The binder covered a patch of a bacterial RelE/StbE family toxin where a strand runs beside helices, forming a hydrophobic center rimmed with charged side chains.

Target sequence: MVHPPCIGYEIIFSDEAKKALKKLDDQIISKIFKKTKQLRSEQACALNIKKLKSKNNLYRLRVGDYRIIYSIEHAKVIIYIIDIGHRRDIYNKMDRRLKLMSL

Starting binder sequence: QAEKLSEDELVRLTISEIRAFMDYSERMDALRKAAGGKGAAAPAGVLSKEEADRRFNGMFNDWLDQ

Predicted starting complex, target first:
């Protein structure tokens, strides 16, 4: 288990994540929404989650060929969706973000 | 009807609402920029970016709670 279920947390999308959603087919968005909803429930144990190597409560959720990069902000009781991307594209963005966040 | 919409129907409707709202918000941003940005009054009924973000998040979280 990478992290406990975030029961009762709100889910907030960044501007980058919203822009990414606009580009996706509705079937893909539906899968992403359903999987992110599971982060708030006991069903989170079935999700494909990896903690990224940064120190800042940063995680990756796999949904088919897509990756959702998110953080957990416990003090605000939110899950913050930082970015959404296809696995081919997200590696370059993720590498840059991880390097910046390694401070 | 006595039965609620299915979860698949609810998520499709939510996506449709969110897409429509994102398109509206993009048009609002364009109108604000065309009006000269910083010093121009927003047209009547134009939401600020902060209010648009709150409504986007509200739509999604309302769906989460169904």
């Amino acid at each position: 288990m990478v992290h406990p279920p975030c029961i009762g947390y709100e889910i907030i999308f960044s501007d980058e994540a919203k822009k990414a959603l606009k580009k996706l087919d509705d079937q893909i968005i539906s899968k992403i929404f359903k999987k992110t909803k599971q982060l708030r429930s006991e069903q989170a144990c079935a999700l494909n989650i990896k903690k990224l190597k940064s120190k800042n409560n940063l995680y990756r959720l796999r949904v088919g060929d897509y990756r959702i990069i998110y953080s957990i902000e416990h003090a605000k009781v939110i899950i913050y969706i930082i970015d959404i991307g296809h696995r081919r594209d997200i590696y370059n963005k993720m590498d840059r973000r991880l390097k910046l966040m390694s401070l | 009807q006595a039965e609620k919409l299915s979860e698949d129907e609810l998520v499709r409707l939510t996506i449709s609402e969110i897409r429509a709202f994102m398109d509206y918000s993009e048009r609002m941003d364009a109108l604000r920029k065309a009006a000269g940005g910083k010093g121009a009054a927003a047209p009547a009924g134009v939401l600020s970016k902060e209010e648009a973000d709150r409504r986007f998040n509200g739509m999604f979280n309302d769906w989460l709670d169904q």

The center comprised target Ile11 and Phe13, on the strand, and the helical Phe33. The binder's first helix laid Val11, Ile15 and Ile18 against target Phe33, while its second helix covered the center with Phe56, Phe60, Trp63 and Leu64. Around the rim, binder Asp8, Arg19 and Asp65 formed salt bridges with target Lys34, Asp26 and Arg40, respectively.

All structures and effects on binding here came from a prediction model, so they are presumably reasonable guesses, but none was measured. Each step mutated the incumbent, the best design up to that point.

## Step 1: positions 60 and 64

Phe60Leu with Leu64Asp was expected to reduce affinity sharply. Binder Phe60 had rested on target Ile11, Phe13 and Phe33, and Leu64 on target Ile11, Lys37 and Arg40, but the variant could not be placed reliably. Shrinking one side chain and charging the other probably weakened the hydrophobic center. The starting design remained the incumbent.

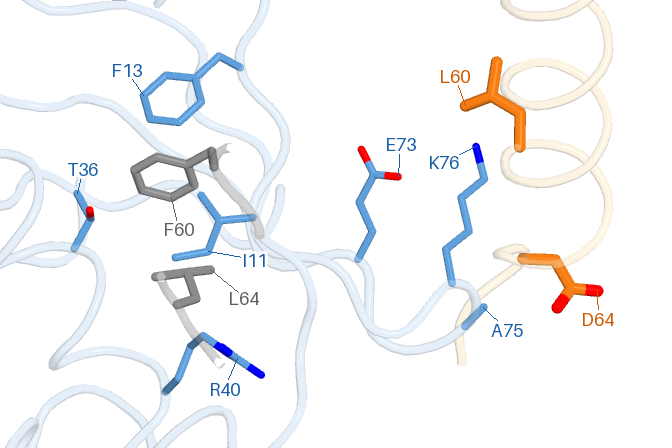
Phe60Leu and Leu64Asp, overlaid on the earlier pose near target Ile11, Phe13 and Arg40, with old side chains gray, new ones orange and target residues blue. The close-ups each come from a single predicted structure, whose polar contacts are dashed; the text counts only contacts that most of the models share.

## Step 2: positions 56 and 63

With Phe56Ala and Trp63Gln, predicted affinity was much lower. Binder Phe56 had covered target Phe13 and Lys18, and Trp63 had covered target Phe33 and Lys37. Rings can lie against both other rings and the hydrocarbon stretch of lysine, so removing these together may explain why no dependable complex emerged. Neither mutation was kept.

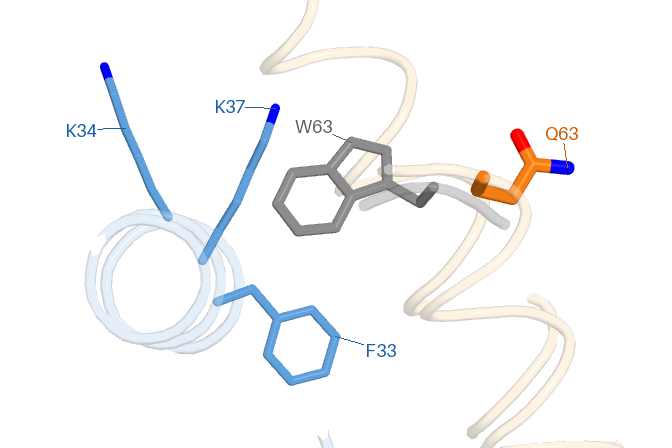
Trp63Gln beside target Phe33, Lys34 and Lys37.

## Step 3: positions 52 and 63

Ala52Arg and Trp63Tyr together were expected to enhance affinity. Binder residue 52 made no lasting target contact in either form. Tyr63 preserved tryptophan's packing against target Phe33 and Lys37, and binder Glu7 gained a salt bridge to that lysine. The smaller ring may have suited this spot, although either mutation could have contributed. Both entered the incumbent.

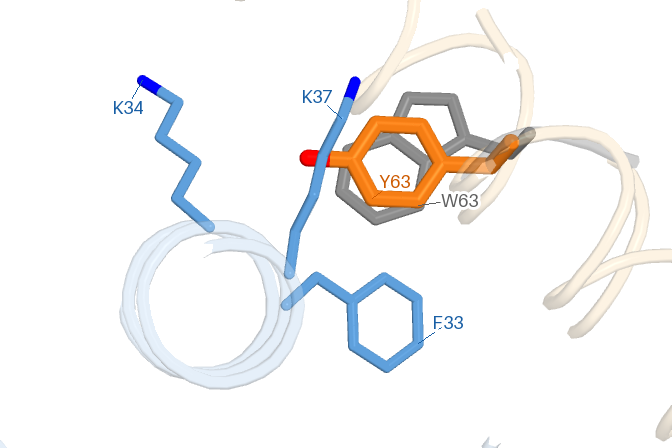
Trp63Tyr beside target Phe33, Lys34 and Lys37.

## Step 4: positions 64 and 66

Leu64Ile plus Gln66Met lowered predicted affinity. Binder Ile64 still met target Ile11, Lys37 and Arg40, residue 66 still only grazed target Lys37, and binder Asn57 even gained a hydrogen bond to the backbone of target Phe13. The contacts left the decline unexplained, though isoleucine, branched close to the backbone, may have fitted the helix less well. The incumbent stood.

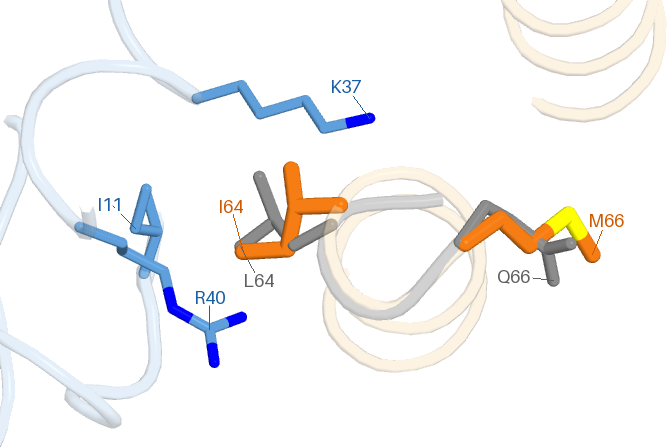
Leu64Ile and Gln66Met with target Ile11, Lys37 and Arg40.

## Step 5: positions 8 and 60

Asp8His and Phe60Leu left predicted affinity about the same. Binder His8 gave up the salt bridge to target Lys34, while Leu60 retained phenylalanine's hydrophobic partners. Elsewhere, binder Glu7 and Val11 lost contacts, perhaps offset by gains such as binder Asp23 pairing with target Lys22. Neither mutation was adopted, but the tolerance of Leu60 pointed to Leu64Asp as the likelier problem in step 1.

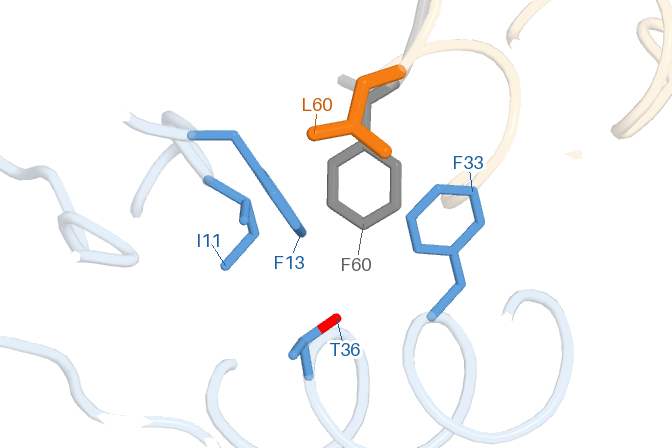
Phe60Leu among target Ile11, Phe13, Phe33 and Thr36.

## Step 6: positions 21 and 59

Predicted affinity was higher with Phe21Leu and Met59Ile. Neither binder position touched the target consistently, before or after, so the contacts offered no explanation. These hydrophobic swaps might have adjusted how the binder's own helices fitted together. Both were carried forward.

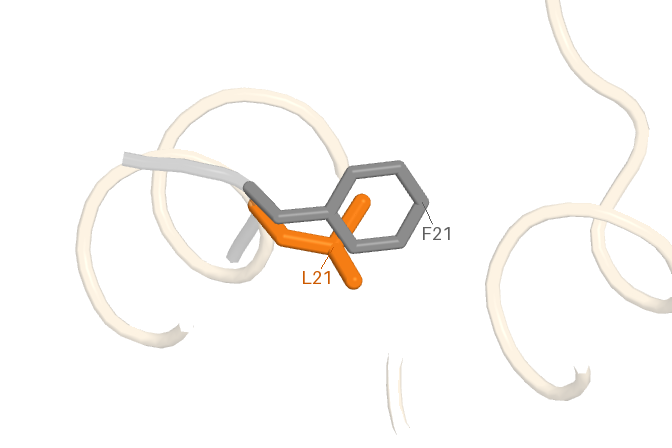
Phe21Leu, with no target residue near enough to draw.

## Step 7: positions 22 and 63

Combining Met22Ile with Tyr63Phe was expected to reduce affinity. Binder Ile22 stayed against target Lys22, and Phe63 against target Phe33 and Lys37. However, the hydrogen bond that the incumbent made from the backbone of Tyr63 to target Lys37 disappeared, as did binder Val11's contact with target Phe33. Either mutation might have shifted the helices, and both were dropped.

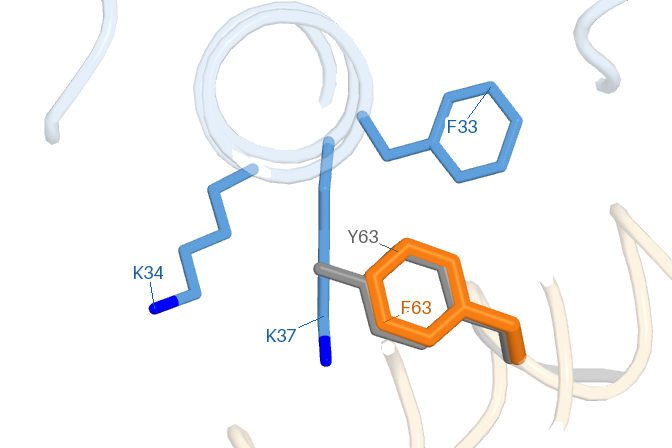
Tyr63Phe beside target Phe33, Lys34 and Lys37.

## Step 8: positions 13 and 39

Leu13Asn and Gly39Ser made little difference to predicted affinity. Binder residue 13, in the first helix, and residue 39, in a loop, stayed clear of the target, which plausibly let them accept small polar side chains. The incumbent was unchanged.

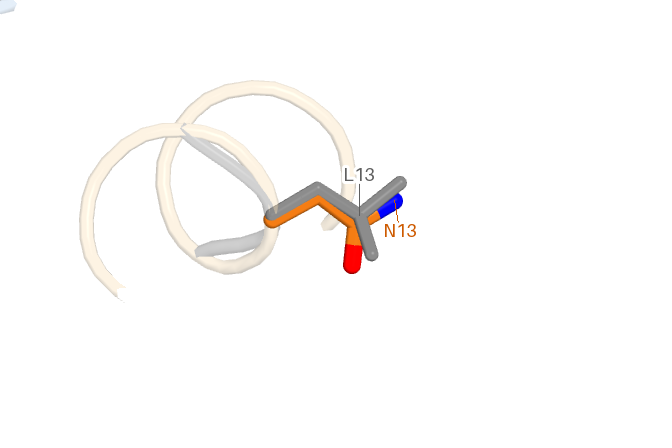
Leu13Asn, with no target residue within drawing range.

## Step 9: positions 7, 19, 60 and 64

Glu7Asp, Arg19Met, Phe60Met and Leu64Glu brought a large fall in predicted affinity. No trustworthy arrangement of the chains was found. Binder Glu7 had paired with target Lys37, and Arg19 had held target Asp26 and the backbone of target Leu24. Besides altering these links and the central ring, the variant again put an acid at binder position 64, beside hydrophobic target Ile11. The causes could not be separated, and the set was discarded.

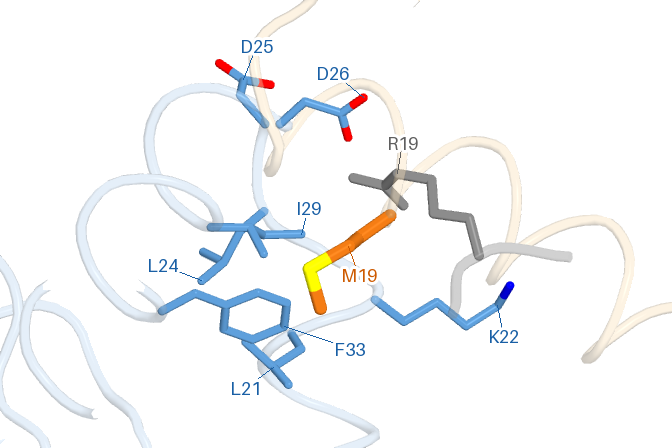
Arg19Met, overlaid on the earlier pose near target Lys22, Leu24 and Asp26.

## Step 10: positions 29 and 46

After Asp29Glu and Val46Ala, predicted affinity was essentially unchanged. Both binder positions, one helical and one in a loop, remained off the interface. Binder Glu7 newly touched target Lys34, and binder Met22 reached target Lys18, without evident benefit. The pair was not retained.

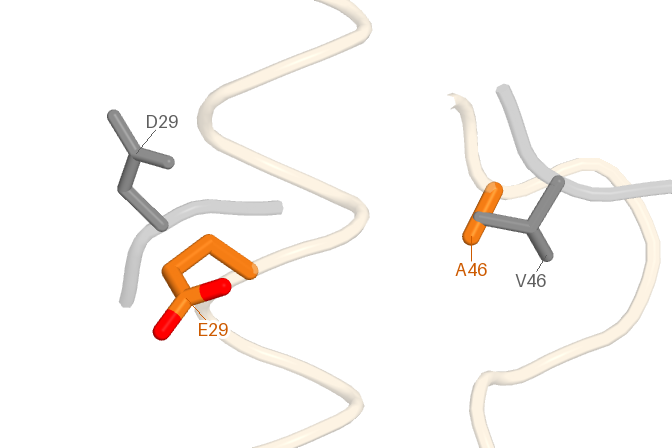
Asp29Glu and Val46Ala, with no target residue close enough to show.

## Step 11: positions 2, 17, 29 and 61

Ala2Pro, Glu17Arg, Asp29Glu and Asn61Ser were jointly expected to enhance affinity. Of these binder positions, only 61 engaged the target. Asparagine had leaned on target Glu10 and hydrogen-bonded to the backbone of target Ile11, whereas serine hydrogen-bonded to Glu10 itself. Binder Glu7 also settled against target Lys34, although binder Asp65 came near the like charge of target Glu10. A small hydroxyl may have suited the strand's edge, but its contribution was not isolated. All four joined the incumbent.

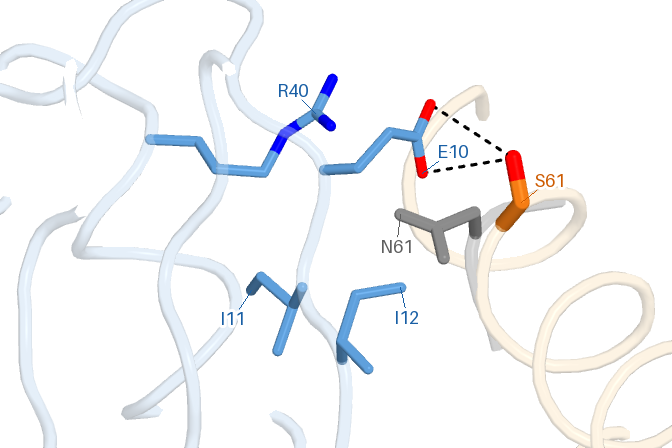
Asn61Ser near target Glu10, Ile11, Ile12 and Arg40.

## Step 12: positions 56, 57, 60 and 64

Predicted affinity was far lower with Phe56Thr, Asn57Lys, Phe60Glu and Leu64Ile. Binder Asn57 had merely brushed target Ile12, but both phenylalanines had covered target Phe13. Removing their rings and directing a carboxylate toward the hydrophobic center probably explained why the complex became uncertain. None of the mutations was kept.

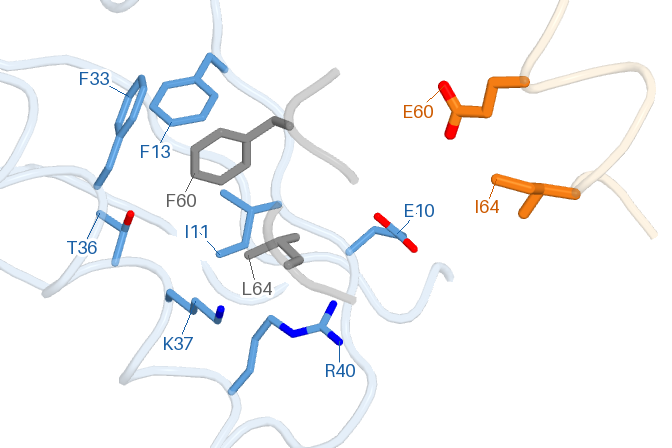
Leu64Ile and Phe60Glu, overlaid on the earlier pose near target Ile11, Phe13, Phe33 and Arg40.

## Step 13: positions 2 and 63

Pro2Ala with Tyr63Phe gave lower predicted affinity. Binder residue 2 stayed away from the target. Phe63 kept its packing and, this time, its backbone hydrogen bond, but binder Glu7 lost its salt bridge to target Lys37. Together with step 7, this suggested a preference for tyrosine, although its hydroxyl had no identified partner and the mutation was never tested alone. The incumbent held.

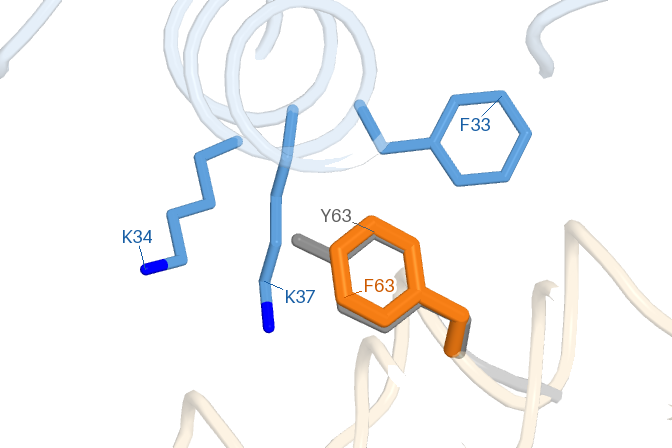
Tyr63Phe with target Phe33, Lys34 and Lys37.

## Step 14: positions 14 and 64

Thr14Asp and Leu64Tyr were expected to reduce affinity greatly. Binder Thr14 had touched target Phe33, and Leu64 had sat among target Ile11, Lys37 and Arg40, but neither replacement maintained any contact. The salt bridges from binder Glu7 and Asp8 vanished too, while new contacts formed around target Leu21 and Lys22. An acid facing a ring, or excess bulk at position 64, may have displaced the binder. Both mutations were rejected.

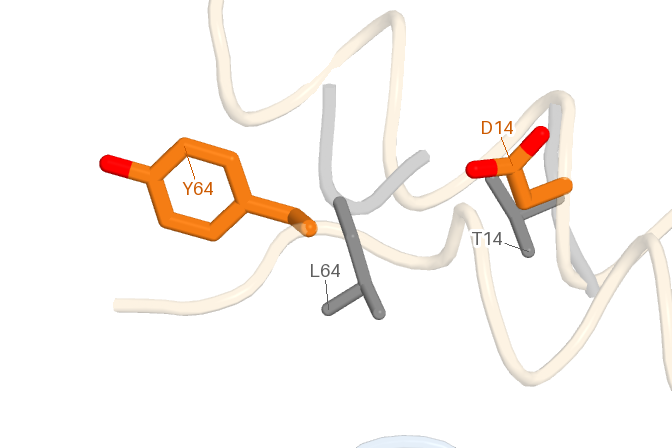
Leu64Tyr and Thr14Asp, with the old binder overlaid on the new pose and no target residue near enough to draw.

## Step 15: positions 11 and 56

Val11Ala and Phe56Tyr had no clear effect on predicted affinity. Binder Ala11 still touched target Ser30 but no longer reached Phe33, while Tyr56 covered target Phe13 and Lys18 as before. Binder Met22 lost target Lys22, and binder Asp65 lost its salt bridge to target Arg40. Keeping a ring at position 56 may have mattered more than these contacts. The incumbent stayed.

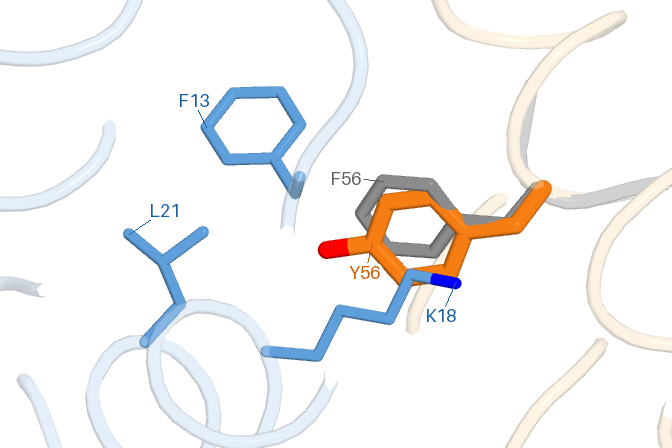
Phe56Tyr against target Phe13, Lys18 and Leu21.

## Step 16: positions 19 and 57

With Arg19Ile and Asn57Tyr, predicted affinity dropped. Binder Tyr57 packed against target Ile12 and hydrogen-bonded to the backbone of target Phe13, but binder Ser61 lost its bond to target Glu10. Binder Ile19 rested on target Lys22 and could not replace arginine's bonds to target Asp26 and the Leu24 backbone. The polar losses probably outweighed the added packing, and the pair was set aside.

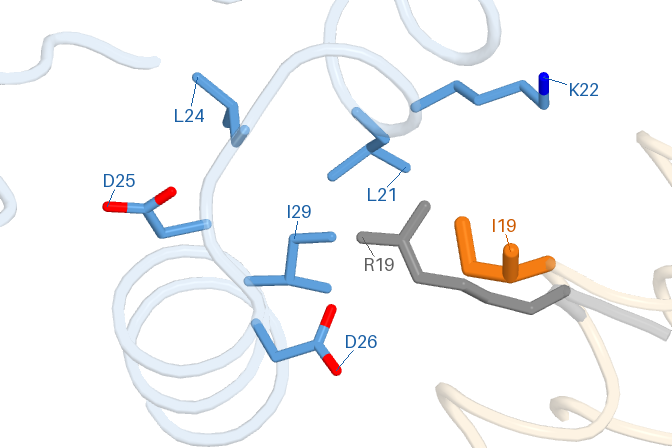
Arg19Ile near target Lys22, Leu24 and Asp26.

## Step 17: positions 8, 22, 56 and 63

Asp8Met, Met22Phe, Phe56Leu and Tyr63Phe lowered predicted affinity steeply. The variant had no reliable placement. The mutations removed the acid facing target Lys34, added bulk beside target Lys18 and Lys22, took a ring off target Phe13 and deleted the hydroxyl of binder Tyr63. Their costs may have accumulated, and none was adopted.

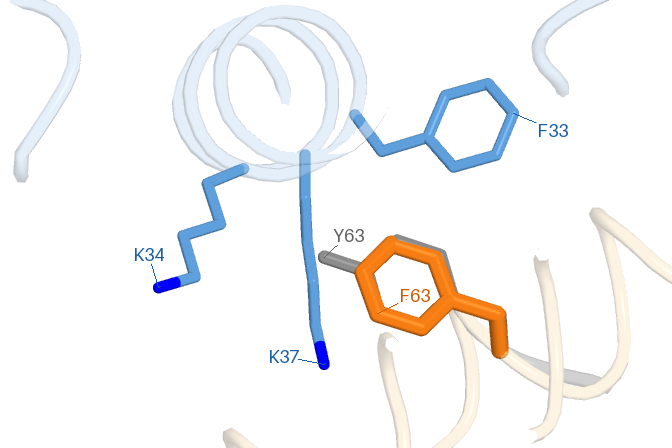
Tyr63Phe next to target Phe33, Lys34 and Lys37.

## What the target wants

The best design was the incumbent from step 11, carrying Ala2Pro, Glu17Arg, Phe21Leu, Asp29Glu, Ala52Arg, Met59Ile, Asn61Ser and Trp63Tyr. Its interface was modelled with confidence, and its predicted affinity was far higher than at the start.

Final binder sequence: QPEKLSEDELVRLTISRIRALMDYSERMEALRKAAGGKGAAAPAGVLSKEERDRRFNGIFSDYLDQ

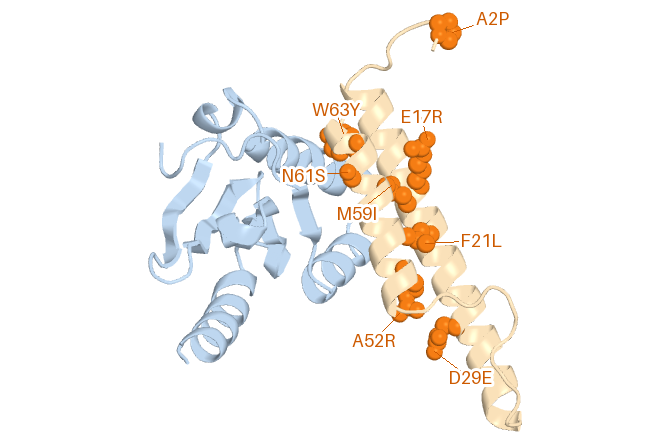
The final complex, with the target pale blue, the binder pale orange and side chains that differ from the start as orange spheres.

The predictions favored hydrophobic cover for target Ile11, Phe13 and Phe33. On the binder's second helix, that meant phenylalanine or tyrosine at 56, phenylalanine or leucine at 60, tyrosine at 63 and leucine at 64. On the first helix, Ile15 and Ile18 also covered target Phe33, though neither was ever varied.

At the rim, the favored design matched the target's polar groups: binder Arg19 with target Asp26 and the Leu24 backbone, binder Glu7 with target Lys37, and binder Ser61 with target Glu10. The salt bridges from binder Asp8 and Asp65 seemed more dispensable.

The predictions argued against acids at binder positions 14, 60 and 64, against small side chains at 56, and against losing Arg19 or Leu64. Because mutations always came in groups, these preferences remained inferences.